# Editing a minibinder against acyl carrier protein

The target is acyl carrier protein: MSGQLAELNLEELREVVAKVLDIEAEELTDDADFVDDLEVDSLMALEVVVVLEKKYGVKIPESELKEFTCLSRAYELLQAKVQAR

The starting minibinder is: SKRRLRRIRLRLRAILRRNAGKGNFPELRKFFRNFLRYEQGLISEEEFRELKRNFIEFLKSGKLSPEIAEEFEEALQ

All structures here are predicted, and every verdict on binding comes from scoring their interfaces rather than from measurement.

## 1. R13M/R17N/R33H/L36F

Binder Arg13 and Arg17 form salt bridges with target Glu47 and Asp41. Binder Arg33 pairs with target Glu53 and Glu62, while binder Leu36 packs against target Leu46, Glu47 and Val50.

Together the edits are predicted to weaken binding greatly, and no reliable complex emerges. Removing so much positive charge opposite an acidic surface is a plausible cause, though the bulkier phenylalanine may contribute.

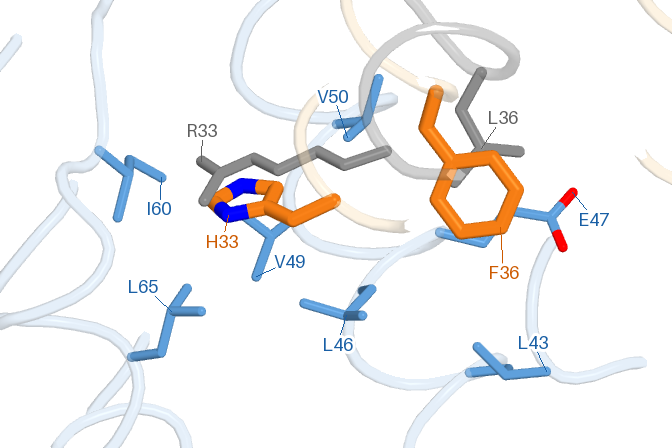
R33H and L36F near target Leu46, Val50 and Ile60, with old side chains gray, new ones orange and target residues blue. These views use one predicted model apiece and draw its polar contacts as dashes; the text counts only contacts that most of the models share.

## 2. R13Q/L42F

The starting design remains the working design. Its Arg13 lies against target Leu43 and Glu47, and its Leu42, in a loop, rests on target Lys54.

This variant ranks far worse, and its placement on the target is uncertain. Glutamine cannot form a salt bridge and phenylalanine may fit the loop position poorly, but their effects cannot be separated.

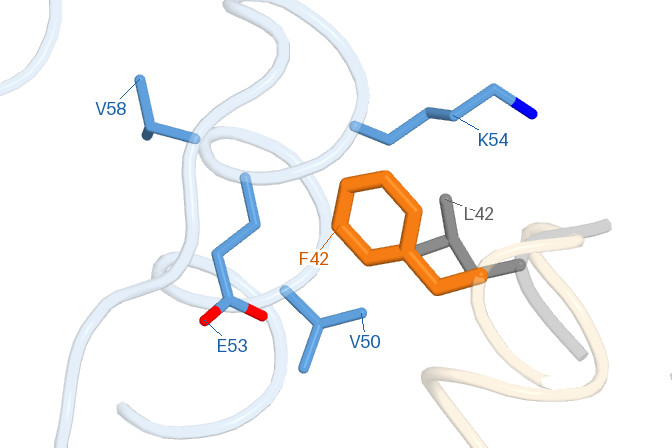
L42F beside target Val50, Glu53 and Lys54.

## 3. R29E/K30R/F32Y

Binder Arg29 touches target Leu46 and pairs with Glu62. Binder Lys30 has no steady partner, and binder Phe32 packs on target Leu43.

Predicted binding is improved, making this the working design. Glu29 hydrogen-bonds to target Ser42, Arg30 takes over the pairing with target Glu62, and Tyr32 keeps target Leu43 while hydrogen-bonding to Glu47. Binder Arg33 gains packing on target Leu46 but loses its bridge to Glu62, and binder Arg9 loses its bridge to target Glu47. Tyrosine plausibly helps by offering a ring to the leucine and a hydroxyl to the acid, although no edit is isolated.

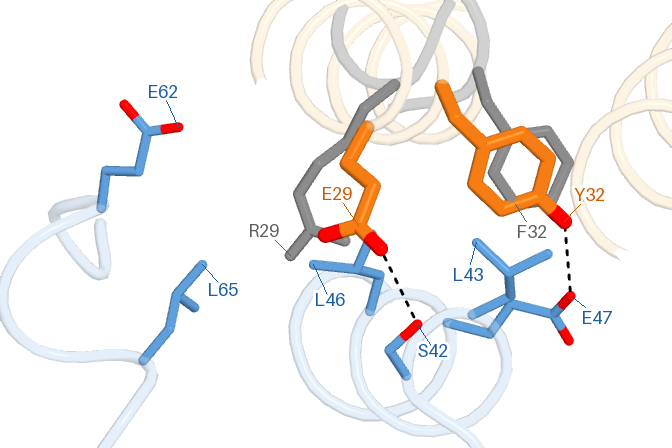
R29E and F32Y near target Ser42, Leu43, Glu47 and Glu62.

## 4. Y32F/L36I/R37T/Q40N

Binder Tyr32 and Leu36 cover the target's hydrophobic patch of Leu43, Leu46 and Val50. Binder Arg37 and Gln40 also touch Val50, the former pairing with target Glu53 and the latter making a backbone hydrogen bond with target Lys54.

Computed binding goes down sharply, leaving no trustworthy pose. The missing tyrosine hydroxyl could matter, as could the beta-branched isoleucine and threonine, which suit helices less well than the residues they replace.

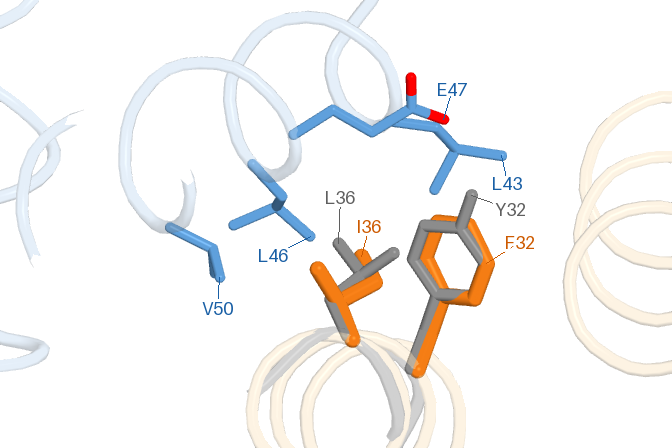
L36I and Y32F, laid onto the earlier design's pose, near target Leu43, Leu46, Glu47 and Val50.

## 5. E29D/R30E/R37K/Q40I

Binder Glu29 bonds to target Ser42, and binder Arg30 to target Glu62. Binder Arg37 and Gln40 flank target Val50.

The variant is far inferior by the score and cannot be docked with confidence. Reversing the charge at binder position 30 may turn attraction to target Glu62 into repulsion, though the other edits could share the blame.

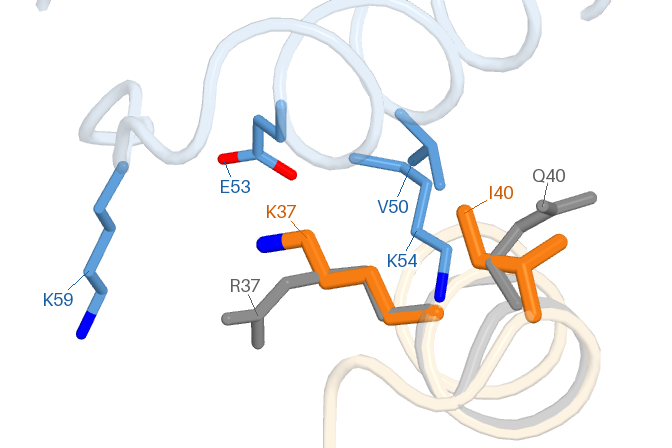
Q40I and R37K, laid onto the earlier design's pose, near target Val50, Glu53 and Lys54.

## 6. E29D/Y32F/L42F

Binder Glu29 and Tyr32 hydrogen-bond to target Ser42 and Glu47 respectively, and binder Leu42 leans on target Lys54.

Predicted binding is greatly reduced, with no dependable structure to inspect. A shorter acid and a ring without its hydroxyl could forfeit those hydrogen bonds. L42F also appeared in variant 2, again alongside another change.

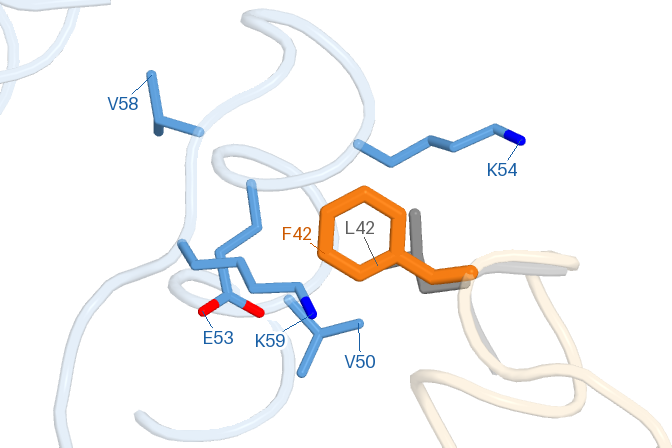
L42F near target Val50, Lys54 and Val58.

## 7. R17S/R33A/R37Y/L42A

Binder Arg17 pairs with target Asp41, and binder Leu42 touches target Lys54. Binder Arg33 and Arg37 both pair with target Glu53, with Arg33 also reaching target Leu46 and the Ile60 backbone.

The result ranks much worse, and the binding mode is unresolved. Serine and alanine are probably too short to replace either the charge pairing or the packing.

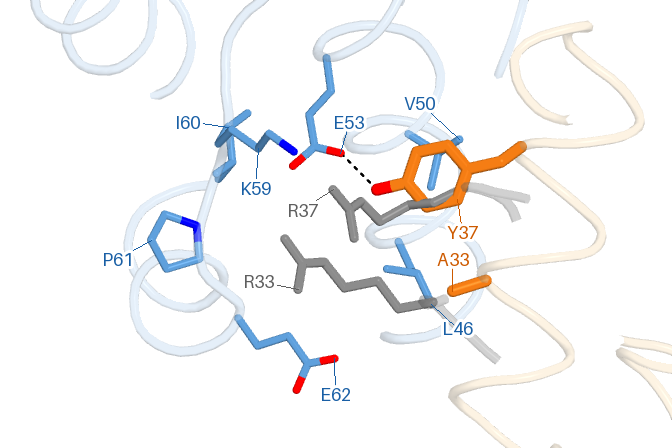
R37Y and R33A near target Leu46, Glu53 and Ile60.

## 8. R13Y/L16F/R30S/R33M

Binder Arg13, Arg30 and Arg33 pair with target Glu47, Glu62 and Glu53 respectively. Binder Leu16 packs on target Leu43.

Predicted binding is essentially unchanged, so the working design stays. Tyr13 hydrogen-bonds to target Asp41 and joins Phe16 on target Leu43. Ser30 hydrogen-bonds to target Glu62, while Met33 lies against target Leu46, Val49, Val50, Glu62 and Leu65. Binder Glu29 loses its bond to target Ser42. New packing and hydrogen bonds seem to offset the lost salt bridges, suggesting these arginines are replaceable when their successors make useful contacts.

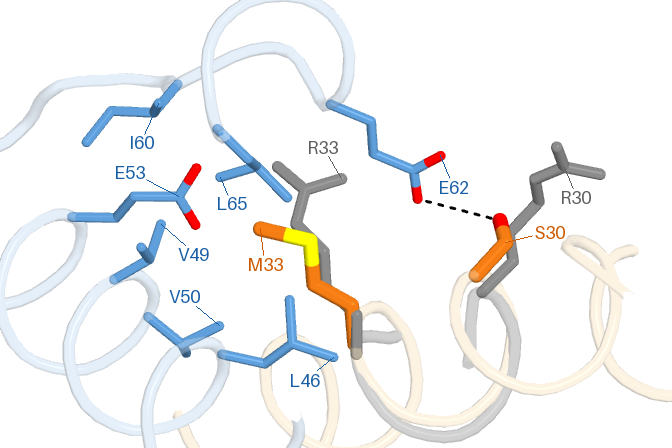
R33M and R30S near target Leu46, Val49, Glu62 and Leu65.

## 9. E29D/R30Y/R33Y

Binder Glu29 and Arg30 engage target Ser42 and Glu62, while binder Arg33 spans target Leu46, Glu53 and the Ile60 backbone.

Computed binding falls steeply. Tyr33 packs on target Leu46 and Val50 and hydrogen-bonds to Glu53 and the Ile60 backbone, but Asp29 and Tyr30 only graze the target. Unlike in variant 8, the lost salt bridges apparently go without adequate compensation.

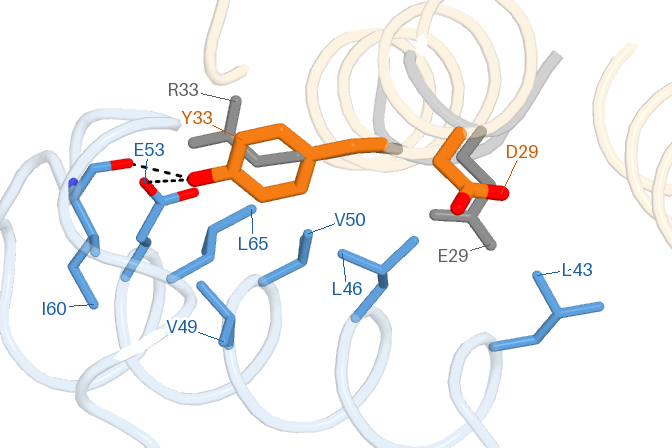
R33Y and E29D near target Leu43, Leu46, Glu53 and Ile60.

## 10. E29D/R30D

Aspartates replace binder Glu29, the partner of target Ser42, and binder Arg30, the partner of target Glu62.

The pair is predicted to weaken binding and is not kept. Asp29 loses the hydrogen bond and merely brushes target Leu43 and Leu46, while Asp30 sits close to target Glu62. Short reach and repulsion between like charges are the likely costs.

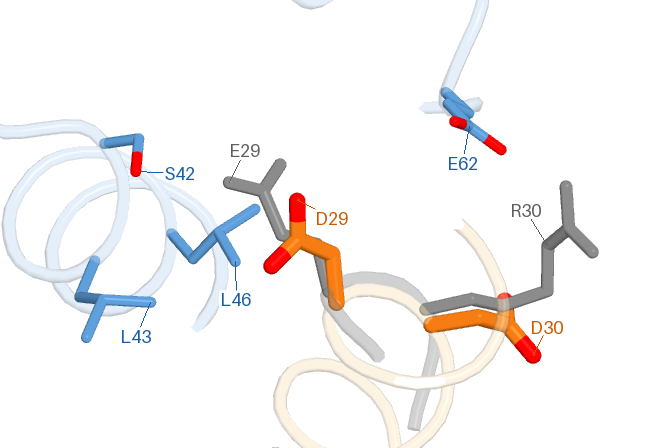
E29D and R30D near target Ser42, Leu46 and Glu62.

## 11. R37Y/L42Y

Binder Arg37 touches target Val50 and pairs with Glu53, but also lies near the like-charged target Lys59. Binder Leu42 packs on target Lys54.

By the score this variant is far inferior, and no convincing complex forms. Large rings may crowd this end of the interface, but there are no reliable contacts to confirm it.

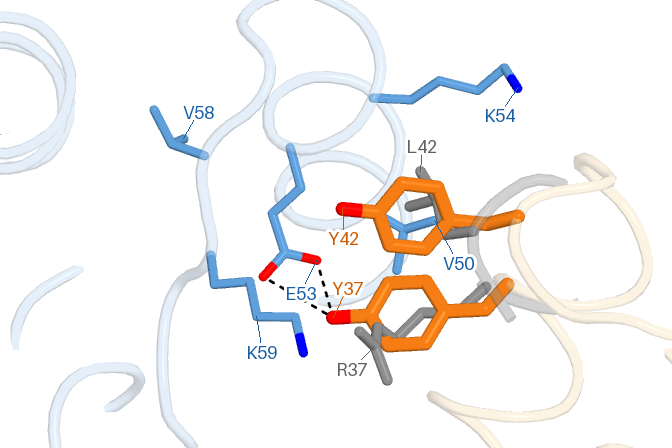
R37Y and L42Y near target Glu53, Lys54 and Lys59.

## 12. R13P/R33E/L36W

Binder Arg13 and Arg33 pair with target Glu47 and Glu53, and binder Leu36 sits over target Leu46, Glu47 and Val50.

Predicted binding drops a long way, and the pose is uncertain. Each edit carries a chemical risk: proline disrupts helices, glutamate would face target acids, and tryptophan needs much more room than leucine.

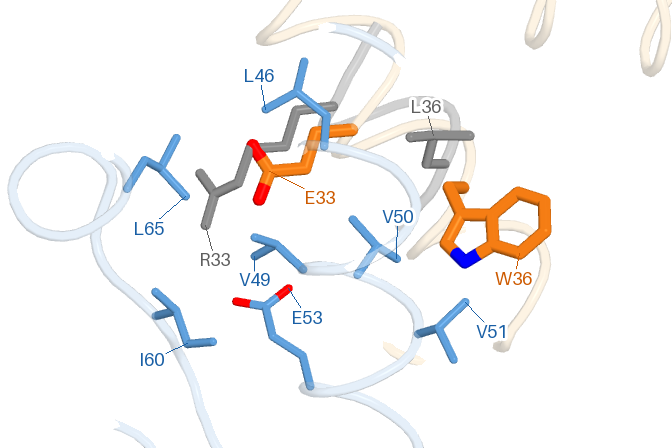
R33E and L36W, laid onto the earlier design's pose, near target Leu46, Val50 and Glu53.

## 13. E29A/L36N

Binder Glu29 bonds to target Ser42, while binder Leu36 contacts target Leu46, Glu47 and Val50.

The variant ranks worse. Ala29 scarcely reaches target Leu46, Asn36 retains only target Val50, and binder Arg33 also loses its packing on target Leu46. The smaller side chains probably leave this hydrophobic patch poorly covered.

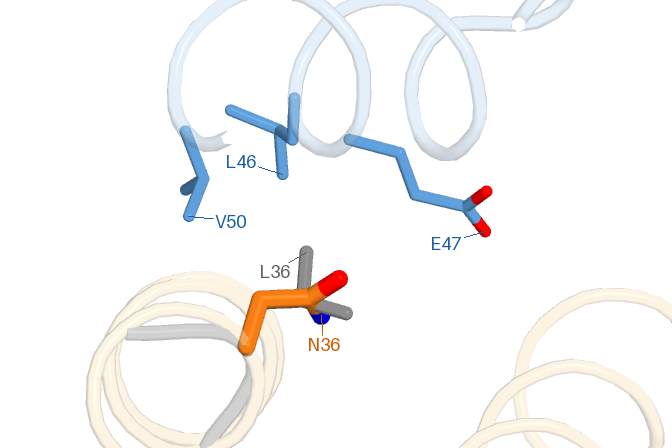
L36N beside target Leu46, Glu47 and Val50.

## 14. R37M/Q40N

Binder Arg37 lies on target Val50, near both Glu53 and Lys59. Binder Gln40 touches target Val50 and makes a backbone hydrogen bond with Lys54.

These edits are predicted to strengthen binding, and both enter the working design. Met37 keeps target Val50 but gives up the salt bridge, and Asn40 packs on target Val50 and Lys54. Relief of repulsion from target Lys59 may contribute, though neither edit is tested alone. Q40N was also in variant 4, a reminder that a group's outcome does not judge each member.

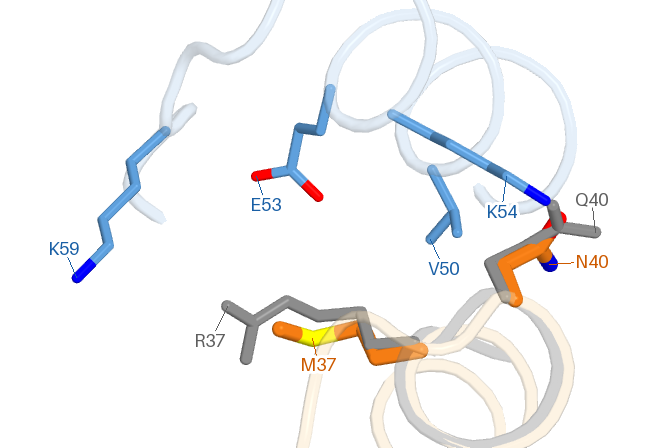
R37M and Q40N near target Val50, Glu53, Lys54 and Lys59.

## 15. M37S

Binder Met37, which packs on target Val50, is shortened to serine.

Computed binding goes up, and the edit is carried forward. Ser37 hardly touches target Val50, so the contacts do not explain the gain. This single edit does suggest that a large side chain is unnecessary here.

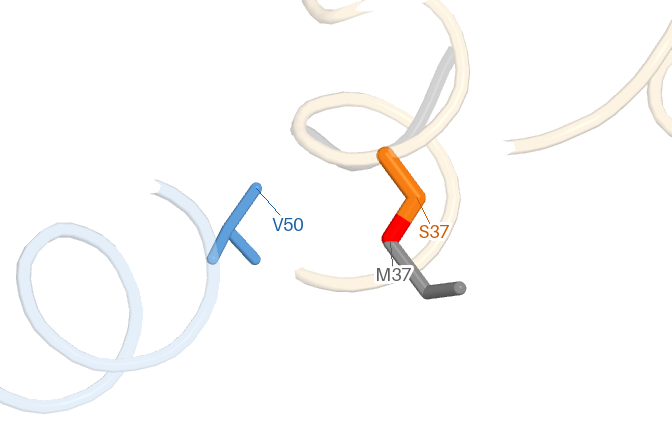
M37S beside target Val50.

## 16. L16I/G23P/E29R/L64I

Binder Leu16 and Glu29 both touch target Leu43, and Glu29 also bonds to target Ser42. Binder Gly23 and Leu64 lie in loops without steady target contacts.

The variant is superior by the score and is kept. Ile16 stays on target Leu43, while Pro23 and Ile64 make no lasting contact. The restored Arg29 bonds to target Ser42, packs on Leu43 and Leu46, and pairs with Glu62. Binder Arg33 also bridges to target Glu62, binder Arg30 lets go of it, and binder Tyr32 gains packing on target Glu47. Arginine's length and charge plausibly suit this spot, but the other edits may share the credit.

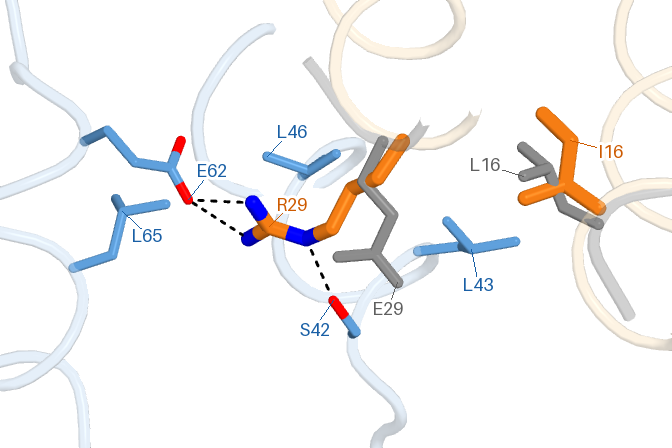
E29R and L16I near target Ser42, Leu43, Leu46 and Glu62.

## The final design and what the target favors

Variant 16 is the best overall, ranking far better than the start with a confidently predicted interface: SKRRLRRIRLRLRAIIRRNAGKPNFPELRRFYRNFLSYENGLISEEEFRELKRNFIEFLKSGKISPEIAEEFEEALQ

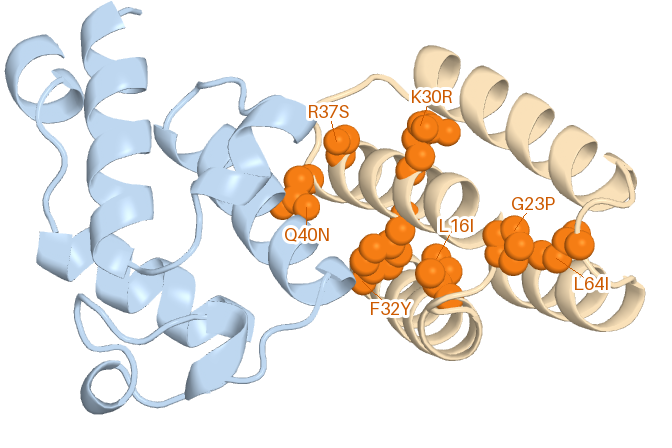
The final complex, with the target pale blue, the binder pale orange and side chains that differ from the start as orange spheres.

The predictions favor hydrophobic cover over target Leu43, Leu46 and Val50, surrounded by partners for the target's acids. On the binder, that means a hydrophobic residue at 16, leucine at 36, and tyrosine at 32 to reach both target Leu43 and Glu47.

Binder arginines at 13 and 17 meet target Glu47 and Asp41, while those at 29 and 33 combine packing on target Leu46 with pairing to Glu62 and, for Arg33, Glu53. Tyrosine at 13 and methionine at 33 appear tolerable in combination. Near target Val50 and Lys54, the favored binder has a small serine at 37, asparagine at 40 and leucine at 42.

The predictions disfavor acids at binder positions 30 and 33, aspartate at 29, tyrosine at 37, and replacing Leu36 or Leu42. Those cautions all come from combined edits, so they mark risks rather than the effects of individual residues.